Target, a helix-turn-helix domain-containing protein from Ruminococcus: MGYRIKSRFIYGQIGQRLKQLRNQKGVSQKVVADYLGVDRSTYTNYEMGTSTMTYVTILMLARYFSVDFNTLLCYDLQTPN

Starting antibody Fv: VH: DVQLQESGPSLVKPSQTLSLTCSVTGDSITRDPWSWIRKFPGNRLEYMGYVNSSGKTYYNPSLKSRISITRDTSKNQYYLDLNSVTTEDTATYYCANLPLGYWGQGTLVTVSA VL: DIVLTQSPATLSVTPGNSVSLSCRASQSVSIFLHWYQQKSHESPRLLIKFVSIRASGIPSRFSGSGSGTDFTLSINSVETEDFGMYFCQQDNSKPYTFGGGTKLEIK

In silico complex, binder last:
């Protein structure tokens, strides 16, 4: 059992943040997927929180959306639900 | 399908301002950073600066106050102004969107008396 | 400024052979290292982004590797269309910089 935060919940919140950032930038999921070098369905799963992202993918997205890791990742780890 | 095209004079006299236009089709210049890069004789590339989605600019410190990058979103164009040019500014100038790998064809600008 | 040092400056190769091109950064650029090809009278063409990800439409004979400060572009079975200039570029730290290039030429 342990004291771990459920990863699915965290990825769901990160996915929602990705969707918000993408909509603010005004681009489709396919455009972001092409930037990452993945299929559109893979990127869709990142936004849905159903697939995990590698560290490299997270770095690329932080660069693409011009945000730091706190904006992309750390906010939700400090406010458990 | 994104295309970039540089336009402007091919010959500029020393001490004048070099002014170039990049015309973008197939994407909006309000969405990504749009850059100017130049290639000197001898194949050395220099990143000059960008204008980003919010209209903010970044300039390479080596160019200091000589460089200005502006945009006209209604024409989907962005611009390079390089003041007080010398013969050392002779280069091929490219407009580019580096994250997506889009480059213009490049335009050679010669600075000579 | 981060200096990218490419070696060798010129690399002569017989078509069909494989080559490796080196790019060394003066300090870490993390994963923010990209490779461009430029043939005579053409614009640069993005080959590899983020160290090892091939750009769309790039043949599988091109691959990239490395981390931090030492990076390699590999071309397996060089074809005649591959001759030209190759540049590495970093966008980890401003100002963004390019390497001095490697000229790939027929032996």
């Amino acid at each position: 059992m342990g004291y771990r935060i459920k990863s699915r919940f965290i990825y769901g919140q990160i996915g929602q943040r990705l969707k918000q950032l993408r909509n603010q930038k005004g681009v489709s999921q396919k455009v972001v997927a092409d930037y990452l070098g993945v299929d559109r369905s893979t990127y869709t799963n990142y936004e849905m929180g159903t697939s995990t992202m590698t560290y490299v993918t997270i770095l690329m997205l932080a660069r693409y959306f011009s945000v730091d890791f706190n904006t992309l990742l750390c906010y939700d780890l400090q406010t458990p639900n | 399908d994104v295309q970039l095209q540089e336009s402007g004079p091919s010959l500029v006299k020393p001490s004048q301002t070099l002014s170039l236009t990049c015309s973008v089709t197939g994407d909006s210049i309000t969405r990504d950073p749009w850059s100017w890069i130049r290639k000197f004789p001898g194949n050395r590339l220099e990143y000059m600066g960008y204008v980003n989605s919010s209209g903010k600019t970044y300039y390479n410190p080596s160019l200091k106050s000589r460089i200005s990058i502006t945009r006209d979103t209604s024409k989907n164009q962005y611009y390079l102004d390089l003041n007080s040019v010398t013969t050392e500014d002779t280069a091929t100038y490219y407009c580019a969107n580096l994250p997506l790998g889009y480059w213009g064809q490049g335009t050679l600008v010669t600075v000579s008396a | 400024d981060i200096v990218l040092t490419q070696s060798p400056a010129t690399l002569s190769v017989t078509p069909g052979n494989s080559v490796s091109l080196s790019c060394r950064a003066s300090q870490s650029v993390s994963i923010f290292l990209h490779w461009y090809q430029q043939k005579s009278h053409e614009s640069p063409r993005l080959l590899i982004k983020f160290v090892s990800i091939r750009a769309s439409g790039i043949p599988s004979r091109f691959s990239g590797s490395g981390s931090g400060t030492d990076f390699t572009l590999s071309i397996n079975s060089v074809e005649t269309e591959d001759f030209g200039m190759y540049f590495c570029q970093q966008d980890n730290s401003k100002p963004y910089t390019f390497g001095g290039g490697t000229k790939l030429e027929i032996k």

Binder residues are marked HC (heavy chain) or LC (light chain) and numbered sequentially along each chain; residues without a chain label are the target's. Nothing here is measured: the structures are predicted, and every outcome is inferred from them.

The site is largely helical. At the start, HC R31 and HC D32 in CDR-H1 make polar contacts around target K25. LC K49, a framework residue, hydrogen-bonds to the backbone of D34 and Y35. LC I31, LC F50 and LC I53 cover a hydrophobic patch formed by Y35, V56, L59 and M60, while LC F32 and LC D91 meet R63. Each variant is built on, and compared with, the best design so far, called the template.

## Variant 1: LC I31F and LC D91Y

With LC I31F in CDR-L1 and LC D91Y in CDR-L3, the variant ranks lower than the starting design, which remains the template. There, LC I31 rests against V56 and L59, and LC D91 forms a salt bridge with R63. The variant cannot be placed reliably on the target. Added bulk or lost charge could be responsible, but the pair does not separate them.

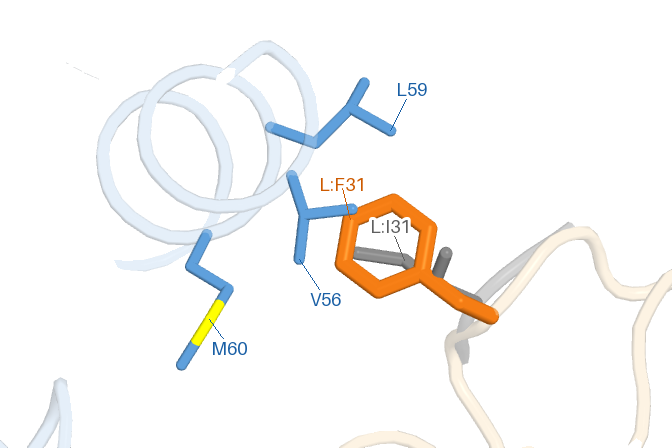
LC I31F laid onto the template's pose near V56, L59 and M60, with the old side chain gray, the new one orange and target residues blue. The close-ups each come from a single predicted structure, whose polar contacts are dashed; the text follows the consensus of the predictions, so the two can differ.

## Variant 2: HC P99F and HC L100M

The CDR-H3 replacements HC P99F and HC L100M improve predicted binding, and both enter the template. HC P99 only grazes Y35, and HC L100 has no consistent contact. Now HC F99 lies against Y35, R63 and Y64, and HC M100 also reaches Y35. Tyrosine rings offer broad surfaces to aromatic and flexible nonpolar side chains, so the pair probably helps by filling underused space.

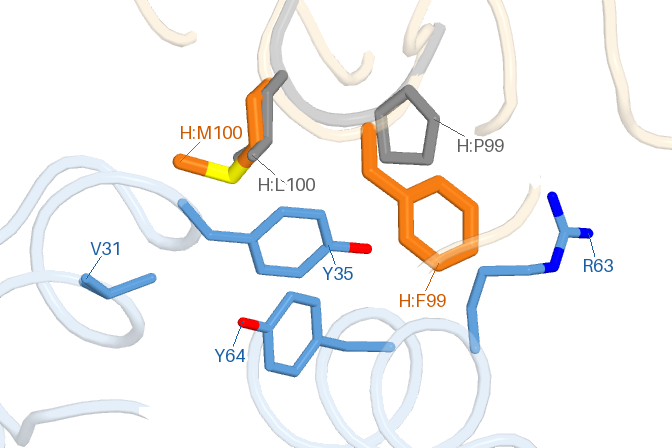
HC P99F and HC L100M with target V31, Y35, R63 and Y64.

## Variant 3: HC F99Y and LC F32M

Combining HC F99Y with LC F32M in CDR-L1 scores far below the template, and neither is kept. Both original phenylalanines touch R63, and the variant has no dependable pose to compare with theirs. A hydroxyl may be costly to bury at HC 99, or methionine may be a poor substitute for a flat ring against arginine.

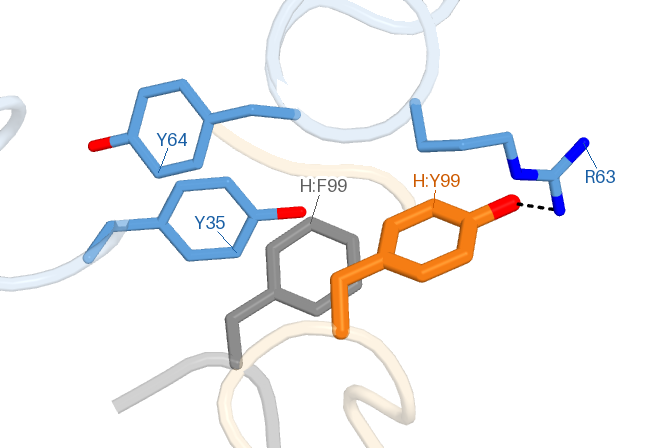
HC F99Y with target Y35, R63 and Y64.

## Variant 4: LC I31F

On its own, LC I31F weakens the modelled interaction, so isoleucine stays. Where isoleucine contacts both V56 and L59, phenylalanine keeps only V56. In this template, the larger ring seems unable to settle across the same stretch of helix.

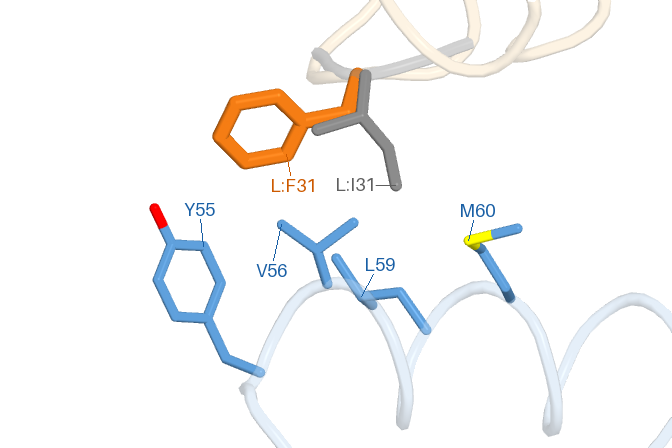
LC I31F with target Y55, V56, L59 and M60.

## Variant 5: HC D32N and HC F99N

A variant carrying HC D32N and HC F99N is less likely to bind, by the model, and is set aside. The salt bridge from HC D32 to K25 gives way to glancing contact with K25 and Y64. HC N99 only brushes Y35, R63 and Y64, which the phenylalanine covers. Losing either the charge pair or the aromatic surface could account for the drop.

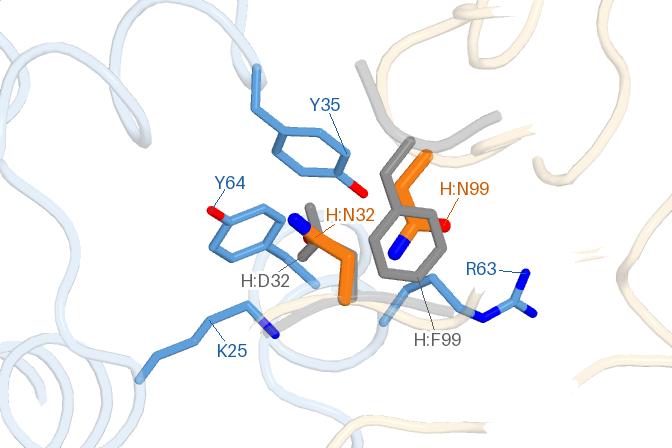
HC D32N and HC F99N with target K25, Y35, R63 and Y64.

## Variant 6: LC F32W and LC I53R

LC F32W together with LC I53R in CDR-L2 ranks higher and becomes the template. Tryptophan keeps the contact with R63. Arginine touches M60 as isoleucine does, but also reaches G37 and hydrogen-bonds to T57 and the L36 backbone. Elsewhere, HC M100 picks up V31, and LC I31 trades L59 for M60.

Arginine's nonpolar stem and polar tip plausibly suit the rim of a hydrophobic patch, although the tryptophan may share the credit.

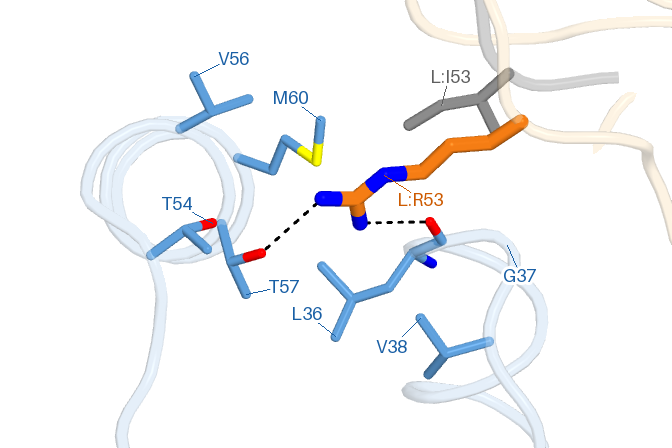
LC I53R with the target around L36, G37, T57 and M60.

## Variant 7: LC K49R and LC R53Y

Predicted binding is greatly reduced by LC K49R with LC R53Y, and the template stands. Its LC K49 and LC R53 donate hydrogen bonds to the target backbone from D34 to L36. No trustworthy pose emerges for the variant. Such bonds depend on reach and angle, which either replacement could upset, even though LC 49 keeps its charge.

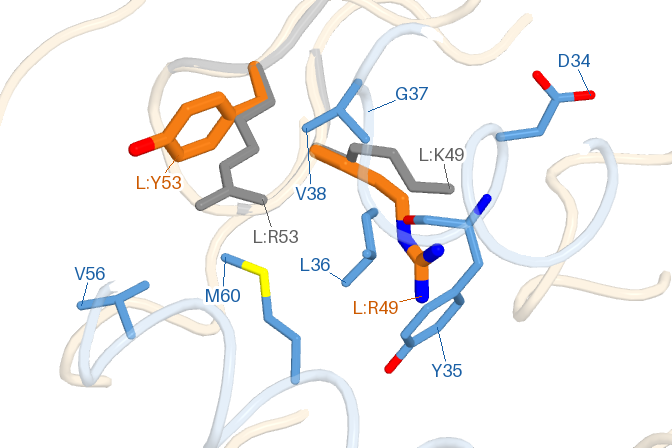
LC K49R and LC R53Y laid onto the template's pose near D34, Y35, L36 and M60.

## Variant 8: LC F50V

LC F50V, in CDR-L2, scores above the template and is carried forward. Phenylalanine touches Y35, L36 and M60, whereas valine keeps only M60. Its neighbours adjust, however: LC W32 and LC K49 now reach M60, and LC I31 moves from M60 back to L59. The smaller side chain apparently lets the surrounding residues fit the helix better, a reason to look beyond the replaced position.

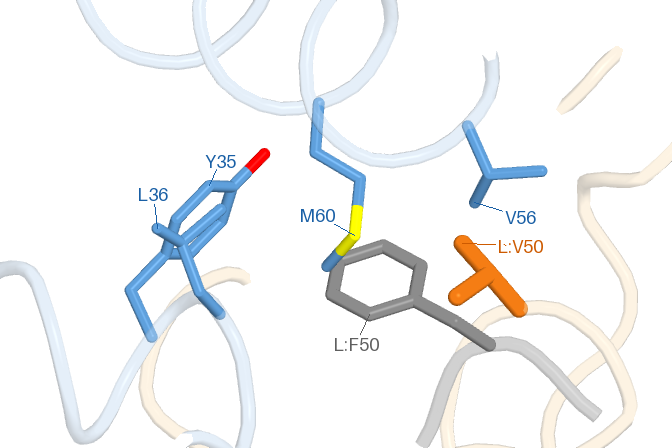
LC F50V with target Y35, L36, V56 and M60.

## Variant 9: LC W32D

With LC W32D, the modelled interaction gets much weaker, and tryptophan is retained. Its ring spans L59, M60 and R63, while the aspartate variant finds no convincing placement. An acid near R63 might look attractive, but this position probably needs broad nonpolar contact more than an opposite charge.

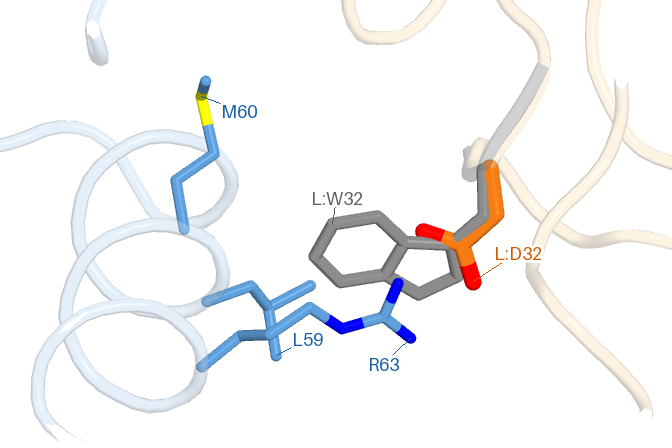
LC W32D laid onto the template's pose near L59, M60 and R63.

## Variant 10: HC D32E

HC D32E ranks far lower, leaving the template as it is. Glutamate still lies against K25, but the salt bridge made by aspartate is gone. Since the charge is the same, the likely cause is geometry: one extra methylene may carry the carboxylate out of position.

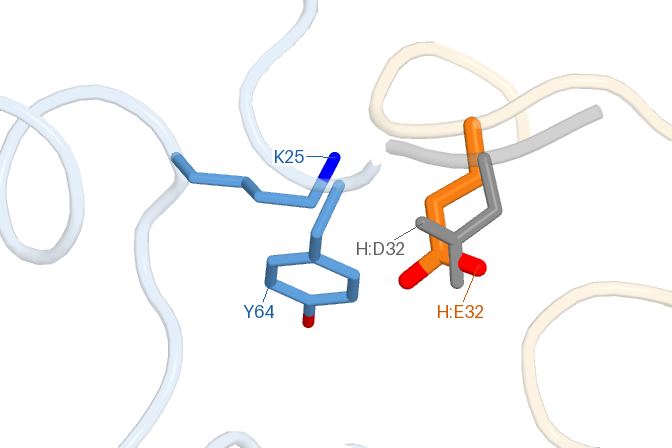
HC D32E with target K25 and Y64.

## Variant 11: LC R53V

The replacement LC R53V reduces predicted binding and is dropped. In the template, arginine hydrogen-bonds to T54, T57 and the L36 backbone while resting on T57 and M60. Valine merely skims L36, G37 and M60, and HC R31 also loses a hydrogen bond to the K25 backbone. A short nonpolar side chain presumably cannot serve this polar rim.

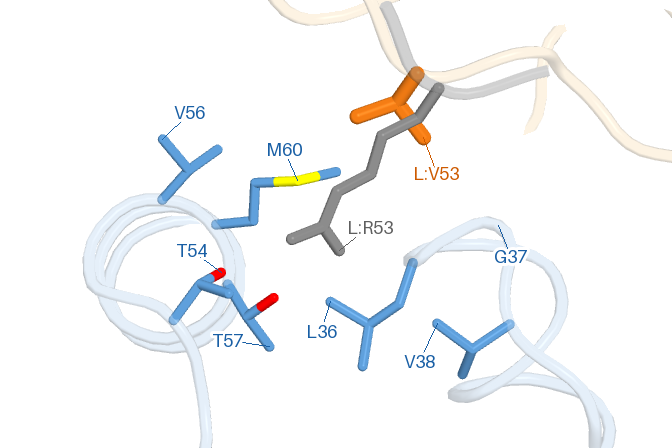
LC R53V with the target around L36, G37, T54, T57 and M60.

## Variant 12: LC I31V and LC K49V

Pairing LC I31V with LC K49V makes binding much less likely, by the model, so neither is adopted. The variant's pose is too uncertain to read. Valine at LC 49 cannot reproduce lysine's hydrogen bonds to the D34 and Y35 backbone, and at LC 31 it offers less surface to V56 and L59. Either shortening may contribute.

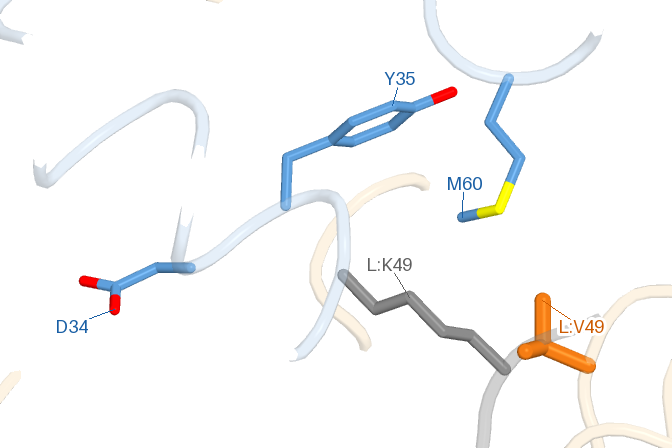
LC K49V with target D34, Y35 and M60.

## Variant 13: HC R31G and LC V50F

HC R31G with the reversion LC V50F scores far below the template, which is kept. Arginine's hydrogen bonds with K25 and G26 vanish, and glycine makes no lasting contact. LC F50 regains Y35, but LC K49 loses M60. Variant 8 suggests that the phenylalanine carries some of the cost, and the lost CDR-H1 bonds may add to it.

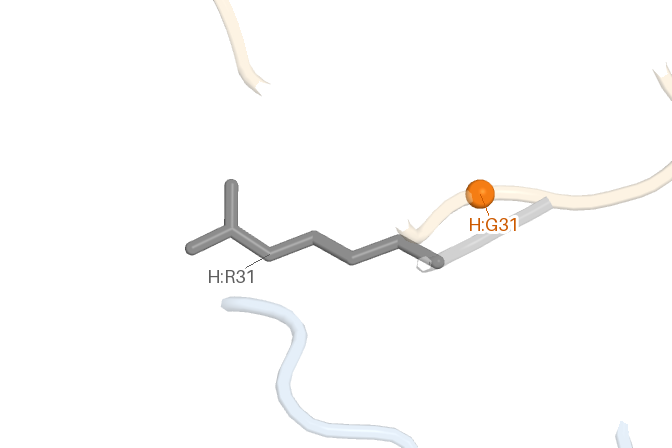
HC R31G, with the template laid onto the variant's pose and no target residue near enough to draw.

## Variant 14: LC R53G

LC R53G weakens the modelled interaction sharply, and arginine stays. The bonds to L36, T54 and T57 disappear, and the antibody adopts a different pose, with the glycine in faint contact with D68 and T71. This suggests that the arginine helps set where the antibody sits, though glycine may also loosen the loop.

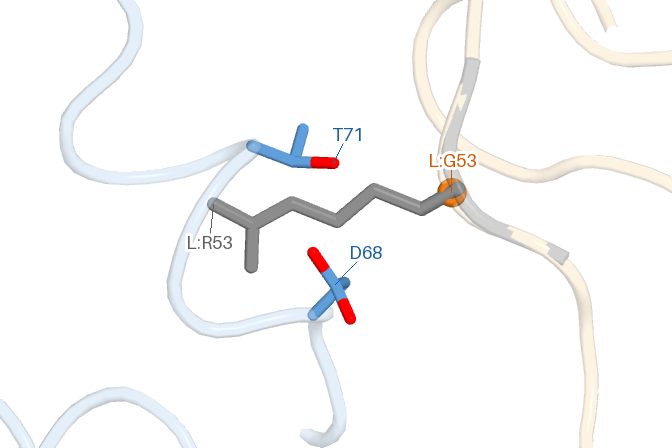
LC R53G near target D68 and T71, with the template laid onto the variant's pose.

## Variant 15: LC I31F

Made on the current template, LC I31F ranks higher and is kept. Phenylalanine preserves isoleucine's contacts with V56 and L59 and adds Y55, although LC R53 loses M60.

The same replacement ranks lower in variant 4, where the ring reaches only V56. The template has since acquired LC F32W, LC I53R and LC F50V, which probably change how CDR-L1 meets the helix. A replacement's value can depend on its neighbours.

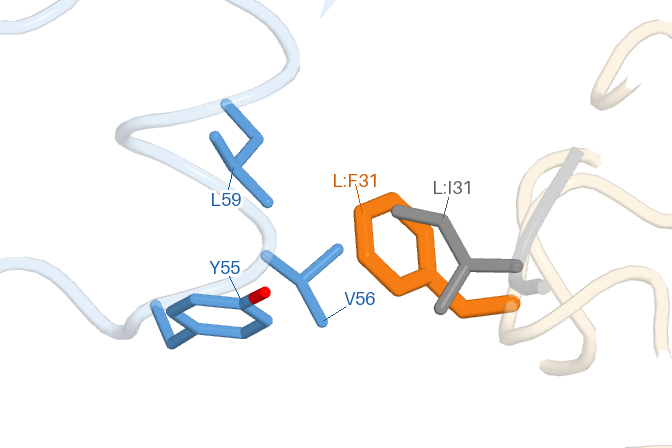
LC I31F with target Y55, V56 and L59.

## Variant 16: LC D91S

Predicted binding is essentially unchanged by LC D91S, and the template keeps aspartate. The hydrogen bond from the LC 91 backbone to R63 persists, while a serine hydrogen bond takes the place of the salt bridge. LC K49 also gains a bond to the D34 backbone. A small polar partner for R63 seems sufficient here, even without a charge.

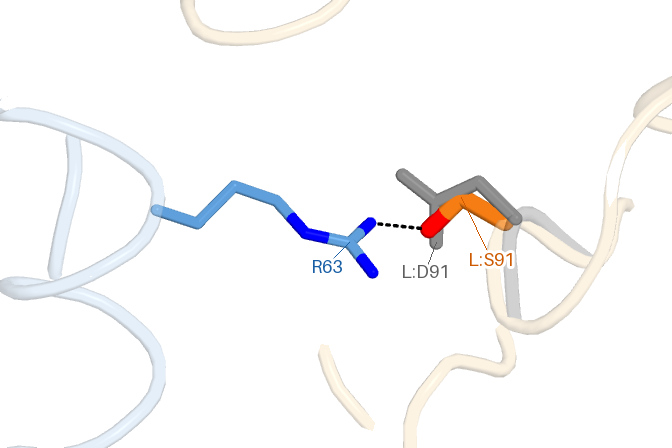
LC D91S with target R63.

## Variant 17: LC F31W

LC F31W scores far below the template and is not taken up. Tryptophan holds Y55 and V56 but loses L59, while LC R53 regains M60. The double ring may be too large for the space, though these modest contact changes do not fully explain so large a drop.

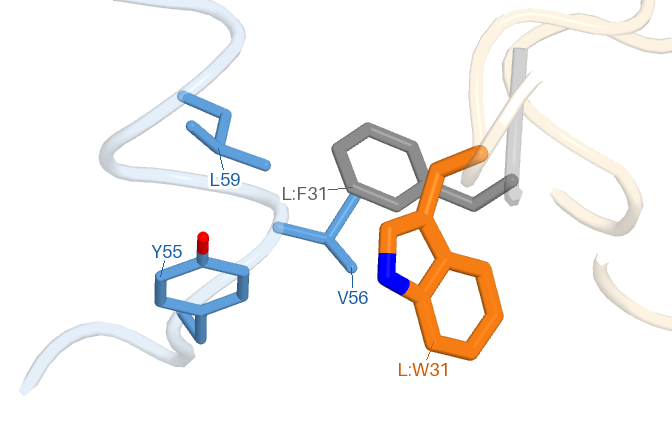
LC F31W with target Y55, V56 and L59.

## The resulting design

The best design overall is variant 15, which ranks far higher than the start and has a confidently predicted interface. It carries HC P99F, HC L100M, LC I31F, LC F32W, LC F50V and LC I53R.

Its sequence: VH: DVQLQESGPSLVKPSQTLSLTCSVTGDSITRDPWSWIRKFPGNRLEYMGYVNSSGKTYYNPSLKSRISITRDTSKNQYYLDLNSVTTEDTATYYCANLFMGYWGQGTLVTVSA VL: DIVLTQSPATLSVTPGNSVSLSCRASQSVSFWLHWYQQKSHESPRLLIKVVSRRASGIPSRFSGSGSGTDFTLSINSVETEDFGMYFCQQDNSKPYTFGGGTKLEIK

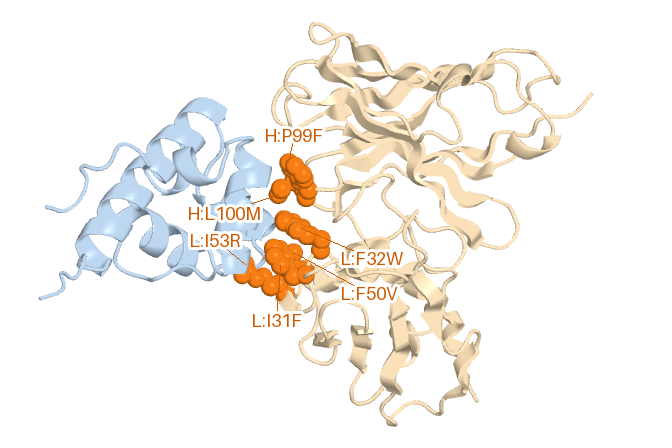
The whole final complex, with the target pale blue, the binder pale orange and side chains that differ from the start as orange spheres.

## What this target wants

The predictions favor a closely fitted hydrophobic centre. HC F99 and HC M100 together cover V31, Y35, R63 and Y64, and a broad aromatic at LC 32 spans L59, M60 and R63. Size matters at each position: valine is preferred to phenylalanine at LC 50, and phenylalanine at LC 31 is favored against Y55, V56 and L59 only with the other light-chain replacements in place.

Around that centre, they favor polar side chains of suitable reach: aspartate at HC 32 for K25, and arginine at LC 53 for T54, T57 and the L36 backbone. HC R31 and LC K49 bond to the target backbone and look worth keeping, though neither is replaced alone. At LC 91, aspartate and serine serve R63 about equally.

The predictions argue against lengthening the acid at HC 32, placing aspartate at LC 32, shrinking LC 53 to valine or glycine, and enlarging LC 31 to tryptophan.